# A helical minibinder against an Alicyclobacillus DUF5348 domain

The target is a DUF5348 domain-containing protein from Alicyclobacillus, possibly a single domain of it: MRVRKAPMAYDQDLWRWVVEGRDAWYSMRAGEDIEIHLGTTSIRGTIHRDEFWSWYIVVNGVPLGLISGKRYTVTITI

The starting design is an 89-residue minibinder: VTEEELKNFANKIREAIFWFKRNAEDFAKKENEEILKAAKFNLLESADDLVELAKDDPELLKLAKELKEEAERGIDEVLREVEEIRKAN

Predicted starting complex, target first:
């Protein structure tokens, strides 16, 4: 199932990024595919968490840090 | 928004700027041009979000603008570093 252009926000209680689907919420797990929509474009990569619980996405081998106070628009496949 | 929440958000932006700086060599590679643009947009939009969060509180708005300016200086410094690395190649 593909969840398109959904809000993703960091959940302080779960210590995980949560995608807010229309009917259900999905907690992201490390290693999962994610497309992040930024302005008029998007980038595809995988979401990860380091040993200090900092979350980032890896795109073509390059890590991009996620900012926990920011809400992202993402597309994922469940 | 509270002052504590605003400062915490600013700290998360600083952490992301640190990630950006740490990977400057990768961002300088030609094949990573789109990823560089994405990282730049992510950080600059977040700096703007500080001000948006504080827009209804004049005291916090002043602080948010200061934090935004600090973030923008940090981002610009990394962008300059990326450009210098590109010139060296």
């Amino acid at each position: 199932m593909r969840v398109r252009k959904a809000p993703m926000a960091y959940d302080q209680d779960l210590w995980r990024w949560v995608v807010e689907g229309r009917d259900a919420w999905y907690s992201m797990r490390a290693g999962e595919d994610i497309e992040i929509h930024l302005g008029t474009t998007s980038i595809r990569g995988t979401i990860h968490r380091d040993e200090f619980w900092s979350w980032y996405i890896v795109v073509n081998g390059v890590p991009l840090g996620l900012i926990s106070g920011k809400r992202y628009t993402v597309t994922i496949t469940i | 928004v509270t002052e504590e929440e605003l400062k915490n958000f600013a700290n998360k932006i600083r952490e992301a700027i640190f990630w950006f700086k740490r990977n400057a060599e990768d961002f300088a590679k030609k094949e990573n041009e789109e990823i560089l643009k994405a990282a730049k947009f992510n950080l600059l939009e977040s700096a703007d979000d500080l001000v948006e969060l504080a827009k209804d509180d004049p005291e916090l708005l002043k602080l948010a603008k200061e934090l935004k300016e600090e973030a923008e200086r940090g981002i610009d410094e990394v962008l300059r570093e990326v450009e210098e690395i590109r010139k060296a190649n």

The site on the target combines hydrophobic strand residues (Leu38, Ile43, Val59, Val62, Pro63, Leu64 and Tyr72) with a loop bearing Ile67 and Lys70. The binder meets it with helices 1 and 2. All structures and binding changes here are computed predictions, not measurements. Every mutation is in the binder, and each variant is built on the running best and compared with it.

## The helix faces on the hydrophobic surface

The first variant changes Ala16 to Val and Asp26 to Glu, both in helix 1, where they rest on target Ile67 and Val62 respectively. The pair is predicted to be harmless but no improvement, and is not kept. Val16 additionally reaches target Gly65, while Glu26 stays on Val62. There appears to be room for these modest enlargements.

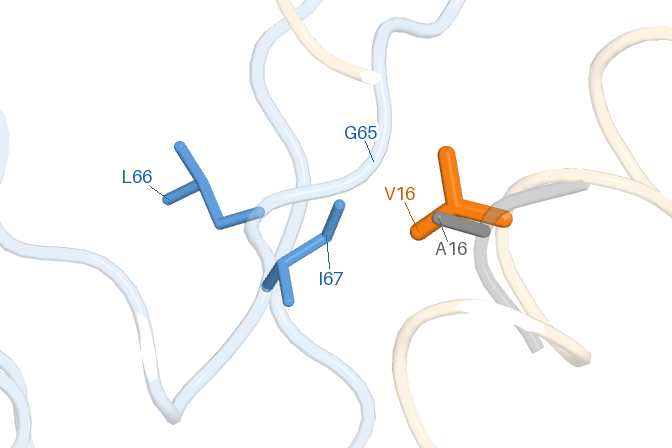
Ala16 to Val beside target Gly65, Leu66 and Ile67, with the old side chain gray, the new one orange and the target's residues blue. Dashes in these pictures mark polar contacts in a single prediction; the description keeps to bonds found in a majority of the models.

In helix 2, Glu34 to Leu comes with Ala38 to Val. The glutamate grazes target Thr41, and the alanine lies against target Ile43. The prediction is that this is harmful, so the starting design stands. Both new side chains touch target Ile43, and Val38 adds target Leu38. Crowding, or the poor fit of β-branched valine to a helix, may outweigh those contacts.

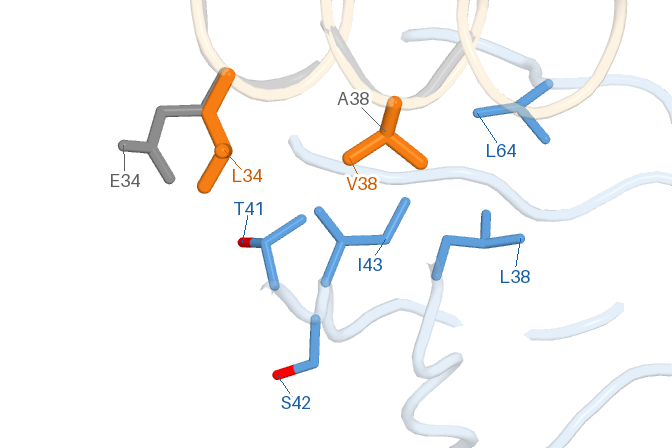
Ala38 to Val and Glu34 to Leu, with target Leu38, Thr41, Ser42, Ile43 and Leu64.

Phe27 to Tyr adds a hydroxyl to a helix 1 ring that leans on target Val62. In the starting design this is predicted to be very harmful, and it is set aside. The variant has no reliable modelled placement on the target, so contacts offer no explanation.

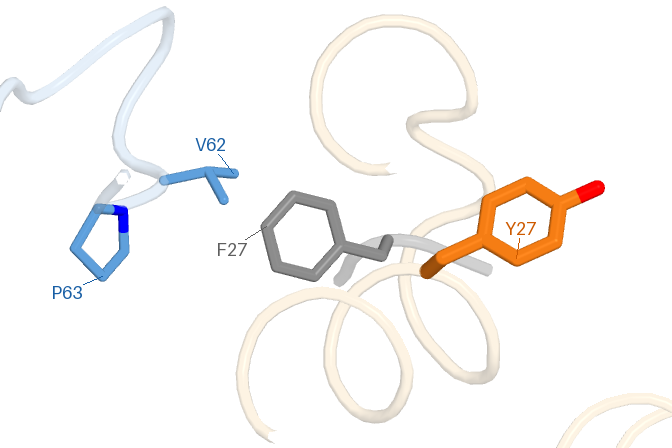
Phe27 to Tyr near target Val62 and Pro63.

Ala38 to Tyr, made alone, puts a large ring where a methyl group meets target Ile43. It is predicted to be harmful and is dropped. The ring touches target Ile36, Leu38, Ile43 and Leu64, but binder Asn23 loses target Pro63 and binder Phe41 loses target Gly39. Bulk here probably displaces other parts of the interface.

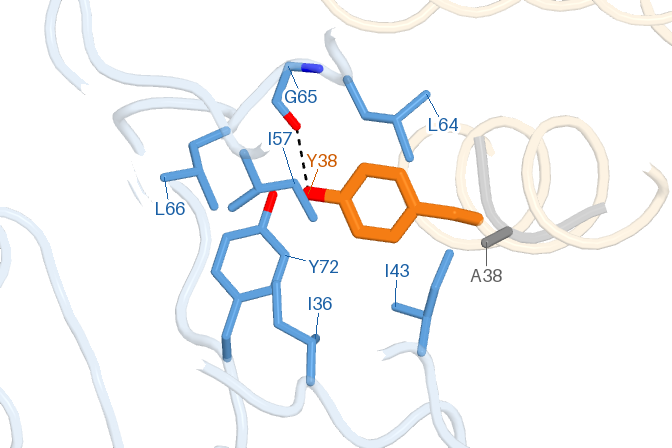
Ala38 to Tyr among target Ile36, Ile43, Ile57, Leu64, Gly65, Leu66 and Tyr72.

Phe9 to Leu and Ile35 to Gly shrink one side chain in each helix. Phe9 covers target Ile67 and Gly69, and Ile35 covers target Val59 and Val62. Together the mutations are predicted to be severely harmful, and neither is kept. The binder's position becomes uncertain. Lost hydrophobic surface and a helix-weakening glycine are both plausible causes.

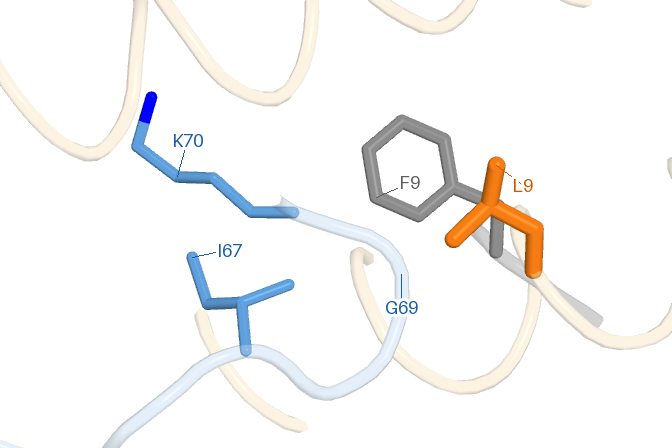
Phe9 to Leu with target Ile67, Gly69 and Lys70, the variant overlaid on the earlier design's pose.

Four mutations come together: Ala16 to Leu, Glu34 to Ala, Leu43 to Ile and Glu45 to Gln. Ala16 sits on target Ile67, which Leu43 only brushes; Glu34 grazes target Thr41; and Glu45 forms a salt bridge with target Lys70. The set is predicted to be very harmful and is discarded. No dependable complex emerges. Removing the charge at 45 or overfilling position 16 could be responsible.

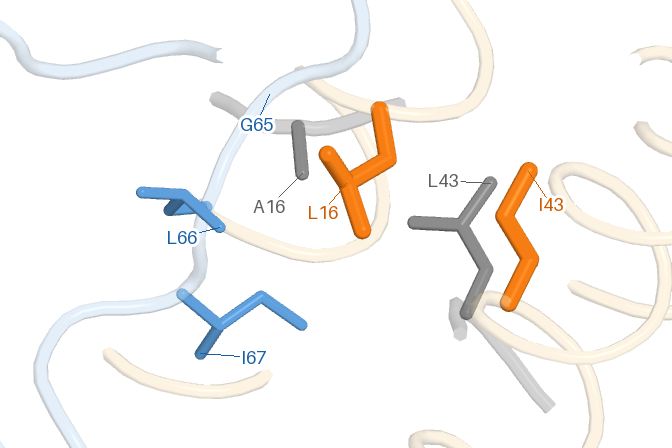
Ala16 to Leu and Leu43 to Ile, with target Gly65, Leu66 and Ile67.

## The polar contacts of helix 2 and the adjoining loop

Lys12 to Gly removes a helix 1 side chain that skims target Ile67 and Ser68, while Glu45 to Asp shortens the partner of target Lys70. This variant is predicted to be helpful and becomes the running best. Asp45 keeps the salt bridge, and binder Ile13 now meets target Ile67. Removing the lysine may let helix 1 settle closer, though neither mutation is tested alone.

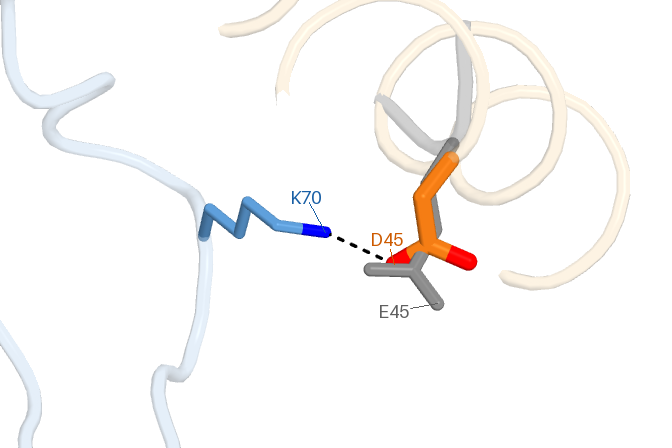
Glu45 to Asp opposite target Lys70.

Ile35 to Phe and Asp45 to Trp place aromatic rings at the contact with target Val59 and Val62 and at the salt bridge to target Lys70. The predicted effect is strongly harmful, and both are rejected. The model finds no convincing arrangement. Tryptophan cannot form the salt bridge, and either ring may be too large.

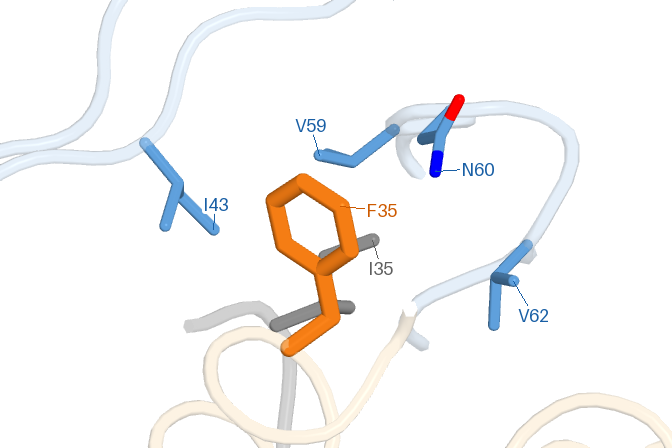
Ile35 to Phe with target Ile43, Val59, Asn60 and Val62.

Glu34 to Arg reverses a charge in light contact with target Thr41, Ser42 and Ile43. The swap is predicted to be harmless, with no clear gain, so Glu34 stays. Arg34 hydrogen-bonds to target Thr41 and the backbone of target Ser42. Such bonds at the edge of a site may be worth little more than the bonds to water they replace.

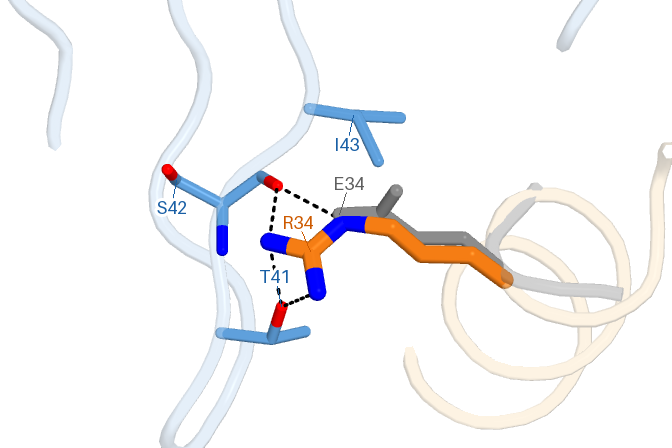
Glu34 to Arg alongside target Thr41, Ser42 and Ile43.

Asn42 to Ser shortens a helix 2 residue that hydrogen-bonds to the target's Gly65 backbone and to target Tyr72, also lying against that ring. This single mutation is predicted to be very harmful and is not retained. Ser42 only grazes target Leu38 and Tyr72. New contacts from binder Phe27 to target Leu64 and binder Ile35 to target Asn60 do not compensate. Serine seems too short to bridge the partners that the amide joins.

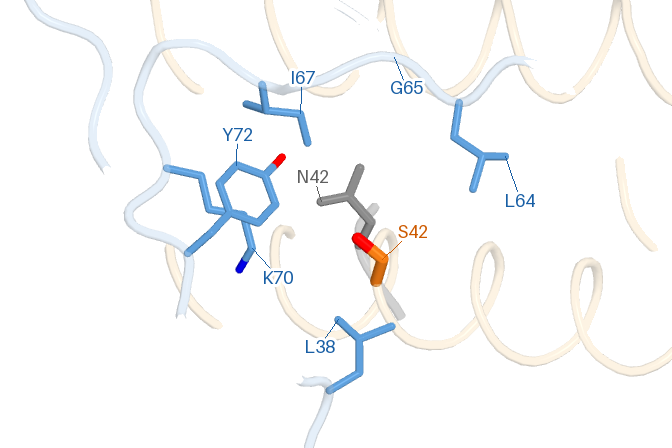
Asn42 to Ser amid target Leu38, Leu64, Gly65, Ile67, Lys70 and Tyr72.

Glu31 to Tyr alters the binder loop between the helices, where the glutamate scarcely reaches target Asn60. It is predicted to be highly harmful, leaving the running best unchanged. Tyr31 merely brushes target Val62. Binder Phe27 gains target Leu64, but binder Asn32 loses its hydrogen bond to target Asn60 and binder Ile35 leaves target Val62. The damage seems to come through shifted neighbors.

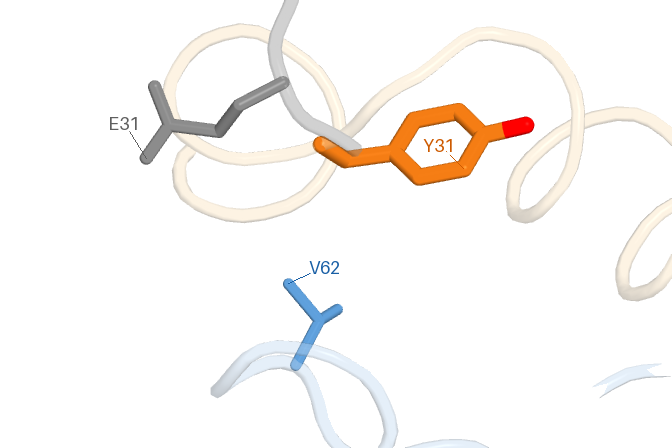
Glu31 to Tyr near target Val62, with the old binder overlaid on the new pose.

## The Val62 patch and the flanking contacts

Phe27 to Tyr, at the ring resting on target Val62, is now made in the design carrying Gly12 and Asp45. Here it is predicted to be helpful, giving a new running best. Tyr27 only skims target Val62, and binder Trp19 and Asn23 lose target Pro63, while binder Ala38 gains target Leu38 and binder Asp45 lies against target Lys70. These contacts do not readily explain the reversal from the earlier attempt. The mutation's predicted effect evidently depends on its background.

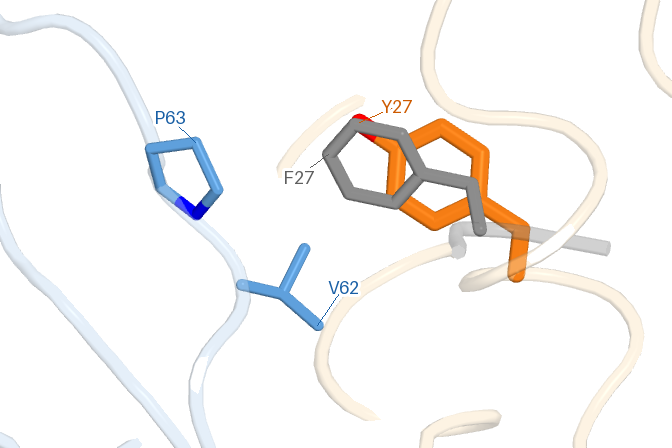
Phe27 to Tyr beside target Val62 and Pro63.

Ile35 to Leu reshapes the side chain on target Val59 and Val62, and Leu43 to Val trims one with no steady target contact. The pair is predicted to be helpful and is carried forward. Leu35 adds target Leu64, while Val43 stays clear of the target. Binder Tyr27 now rests on target Val62 and hydrogen-bonds to the backbone of target Pro63, which binder Asn23 touches again. Asp45 loses its close packing on target Lys70. Leucine probably suits the patch better, although Val43 may contribute indirectly.

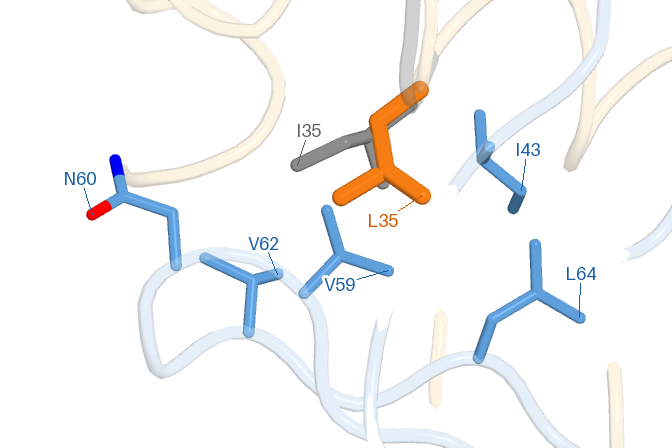
Ile35 to Leu with target Ile43, Val59, Asn60, Val62 and Leu64.

Another variant combines Lys7 to Arg, Gly12 to Ala, Phe41 to Ala and Asp45 to Glu. Lys7 has no steady target contact, Gly12 grazes target Ile67, Phe41 lies on target Leu38 and Gly39, and Asp45 pairs with target Lys70. Predicted to be helpful, this becomes the running best.

Arg7 stays off the target, Ala12 meets target Ile67, and Ala41 retains target Leu38. Glu45 keeps the salt bridge and adds a hydrogen bond to the target's Gly39 backbone. Binder Asn42 and Ser46 gain target Ile67, while binder Phe9 and Asp49 lose target Lys70. Removing the ring may give Glu45 room, and alanine should steady helix 1 better than glycine, but the credit cannot be divided.

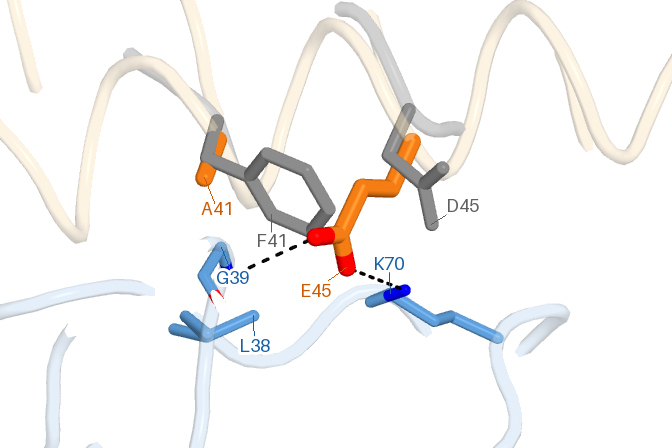
Phe41 to Ala and Asp45 to Glu, with target Leu38, Gly39 and Lys70.

Ile13 to Glu and Tyr27 to Trp both change helix 1. Ile13 contacts target Ile67, and Tyr27 engages target Val62 and the Pro63 backbone. The combination is predicted to be very harmful and goes no further. Glu13 hardly reaches target Ile67, and Trp27 keeps target Val62 without the hydrogen bond. Binder Leu35 also loses target Leu64, and binder Asn42 loses target Ile67. A charge beside a hydrophobic residue and the missing hydroxyl may both be costly.

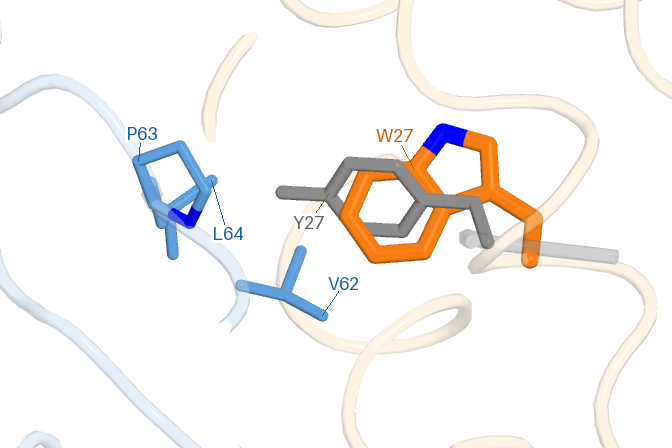
Tyr27 to Trp with target Val62, Pro63 and Leu64.

Glu34 to Pro replaces a residue now hydrogen-bonded to target Thr41, and Leu35 to Ala cuts back the contact with target Val59, Val62 and Leu64. The prediction is that they are harmful, and neither is adopted. Pro34 brushes target Ile43, Ala35 keeps only target Val59, and binder Ala38 loses target Leu38. Binder Ala39 and Asn42 pick up target Leu64, and binder Asp49 regains its salt bridge to target Lys70. These gains apparently cannot offset an underfilled patch or a possible distortion by proline.

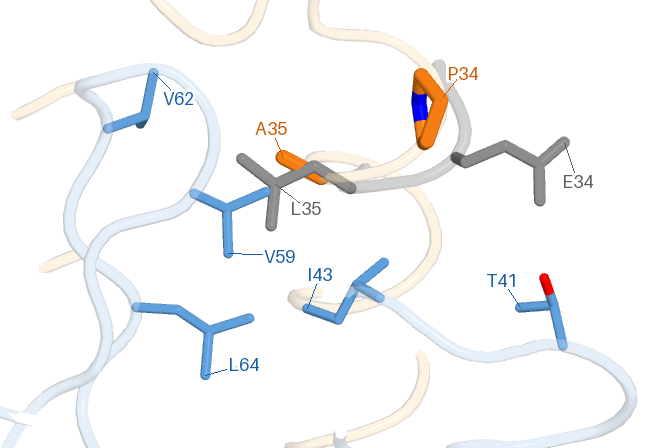
Leu35 to Ala and Glu34 to Pro, with target Thr41, Ile43, Val59, Val62 and Leu64.

## The whole interface

The best design overall carries Lys7 to Arg, Lys12 to Ala, Phe27 to Tyr, Ile35 to Leu, Phe41 to Ala and Leu43 to Val. It is predicted to bind far better than the start, with a confidently modelled interface.

Its sequence is: VTEEELRNFANAIREAIFWFKRNAEDYAKKENEELLKAAKANVLESADDLVELAKDDPELLKLAKELKEEAERGIDEVLREVEEIRKAN

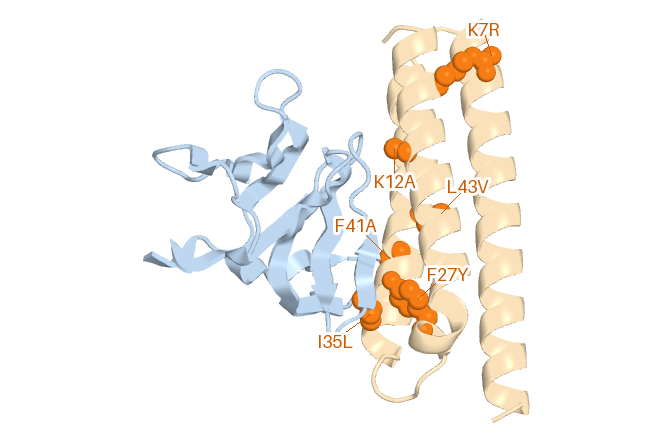
The final complex, with the target pale blue, the binder pale orange and the side chains that differ from the start as orange spheres.

The predictions favor a binder that covers the target's hydrophobic residues without crowding them. Around target Ile67, that means nonpolar Phe9 and Ile13 with small residues at binder positions 12 and 16. On target Val59, Val62 and Leu64, it means a medium aliphatic side chain, Leu35. Facing target Leu38 and Ile43, alanine is favored at binder position 38 and suffices at 41.

Among the binder's polar contacts, the predictions favor Asn42 bridging target Gly65 and Tyr72, an acid at 45 for target Lys70, and a loop that holds Asn32 on target Asn60. Tyr27 can reach the target's Pro63 backbone, but its value depends on the surrounding sequence. Binder position 34 accepts either charge.

Single mutations argue against tyrosine at binder positions 31 and 38 and serine at 42. Combined mutations, less conclusively, argue against a tiny or aromatic residue at 35, a charge at 13, tryptophan at 27 and an uncharged residue at 45.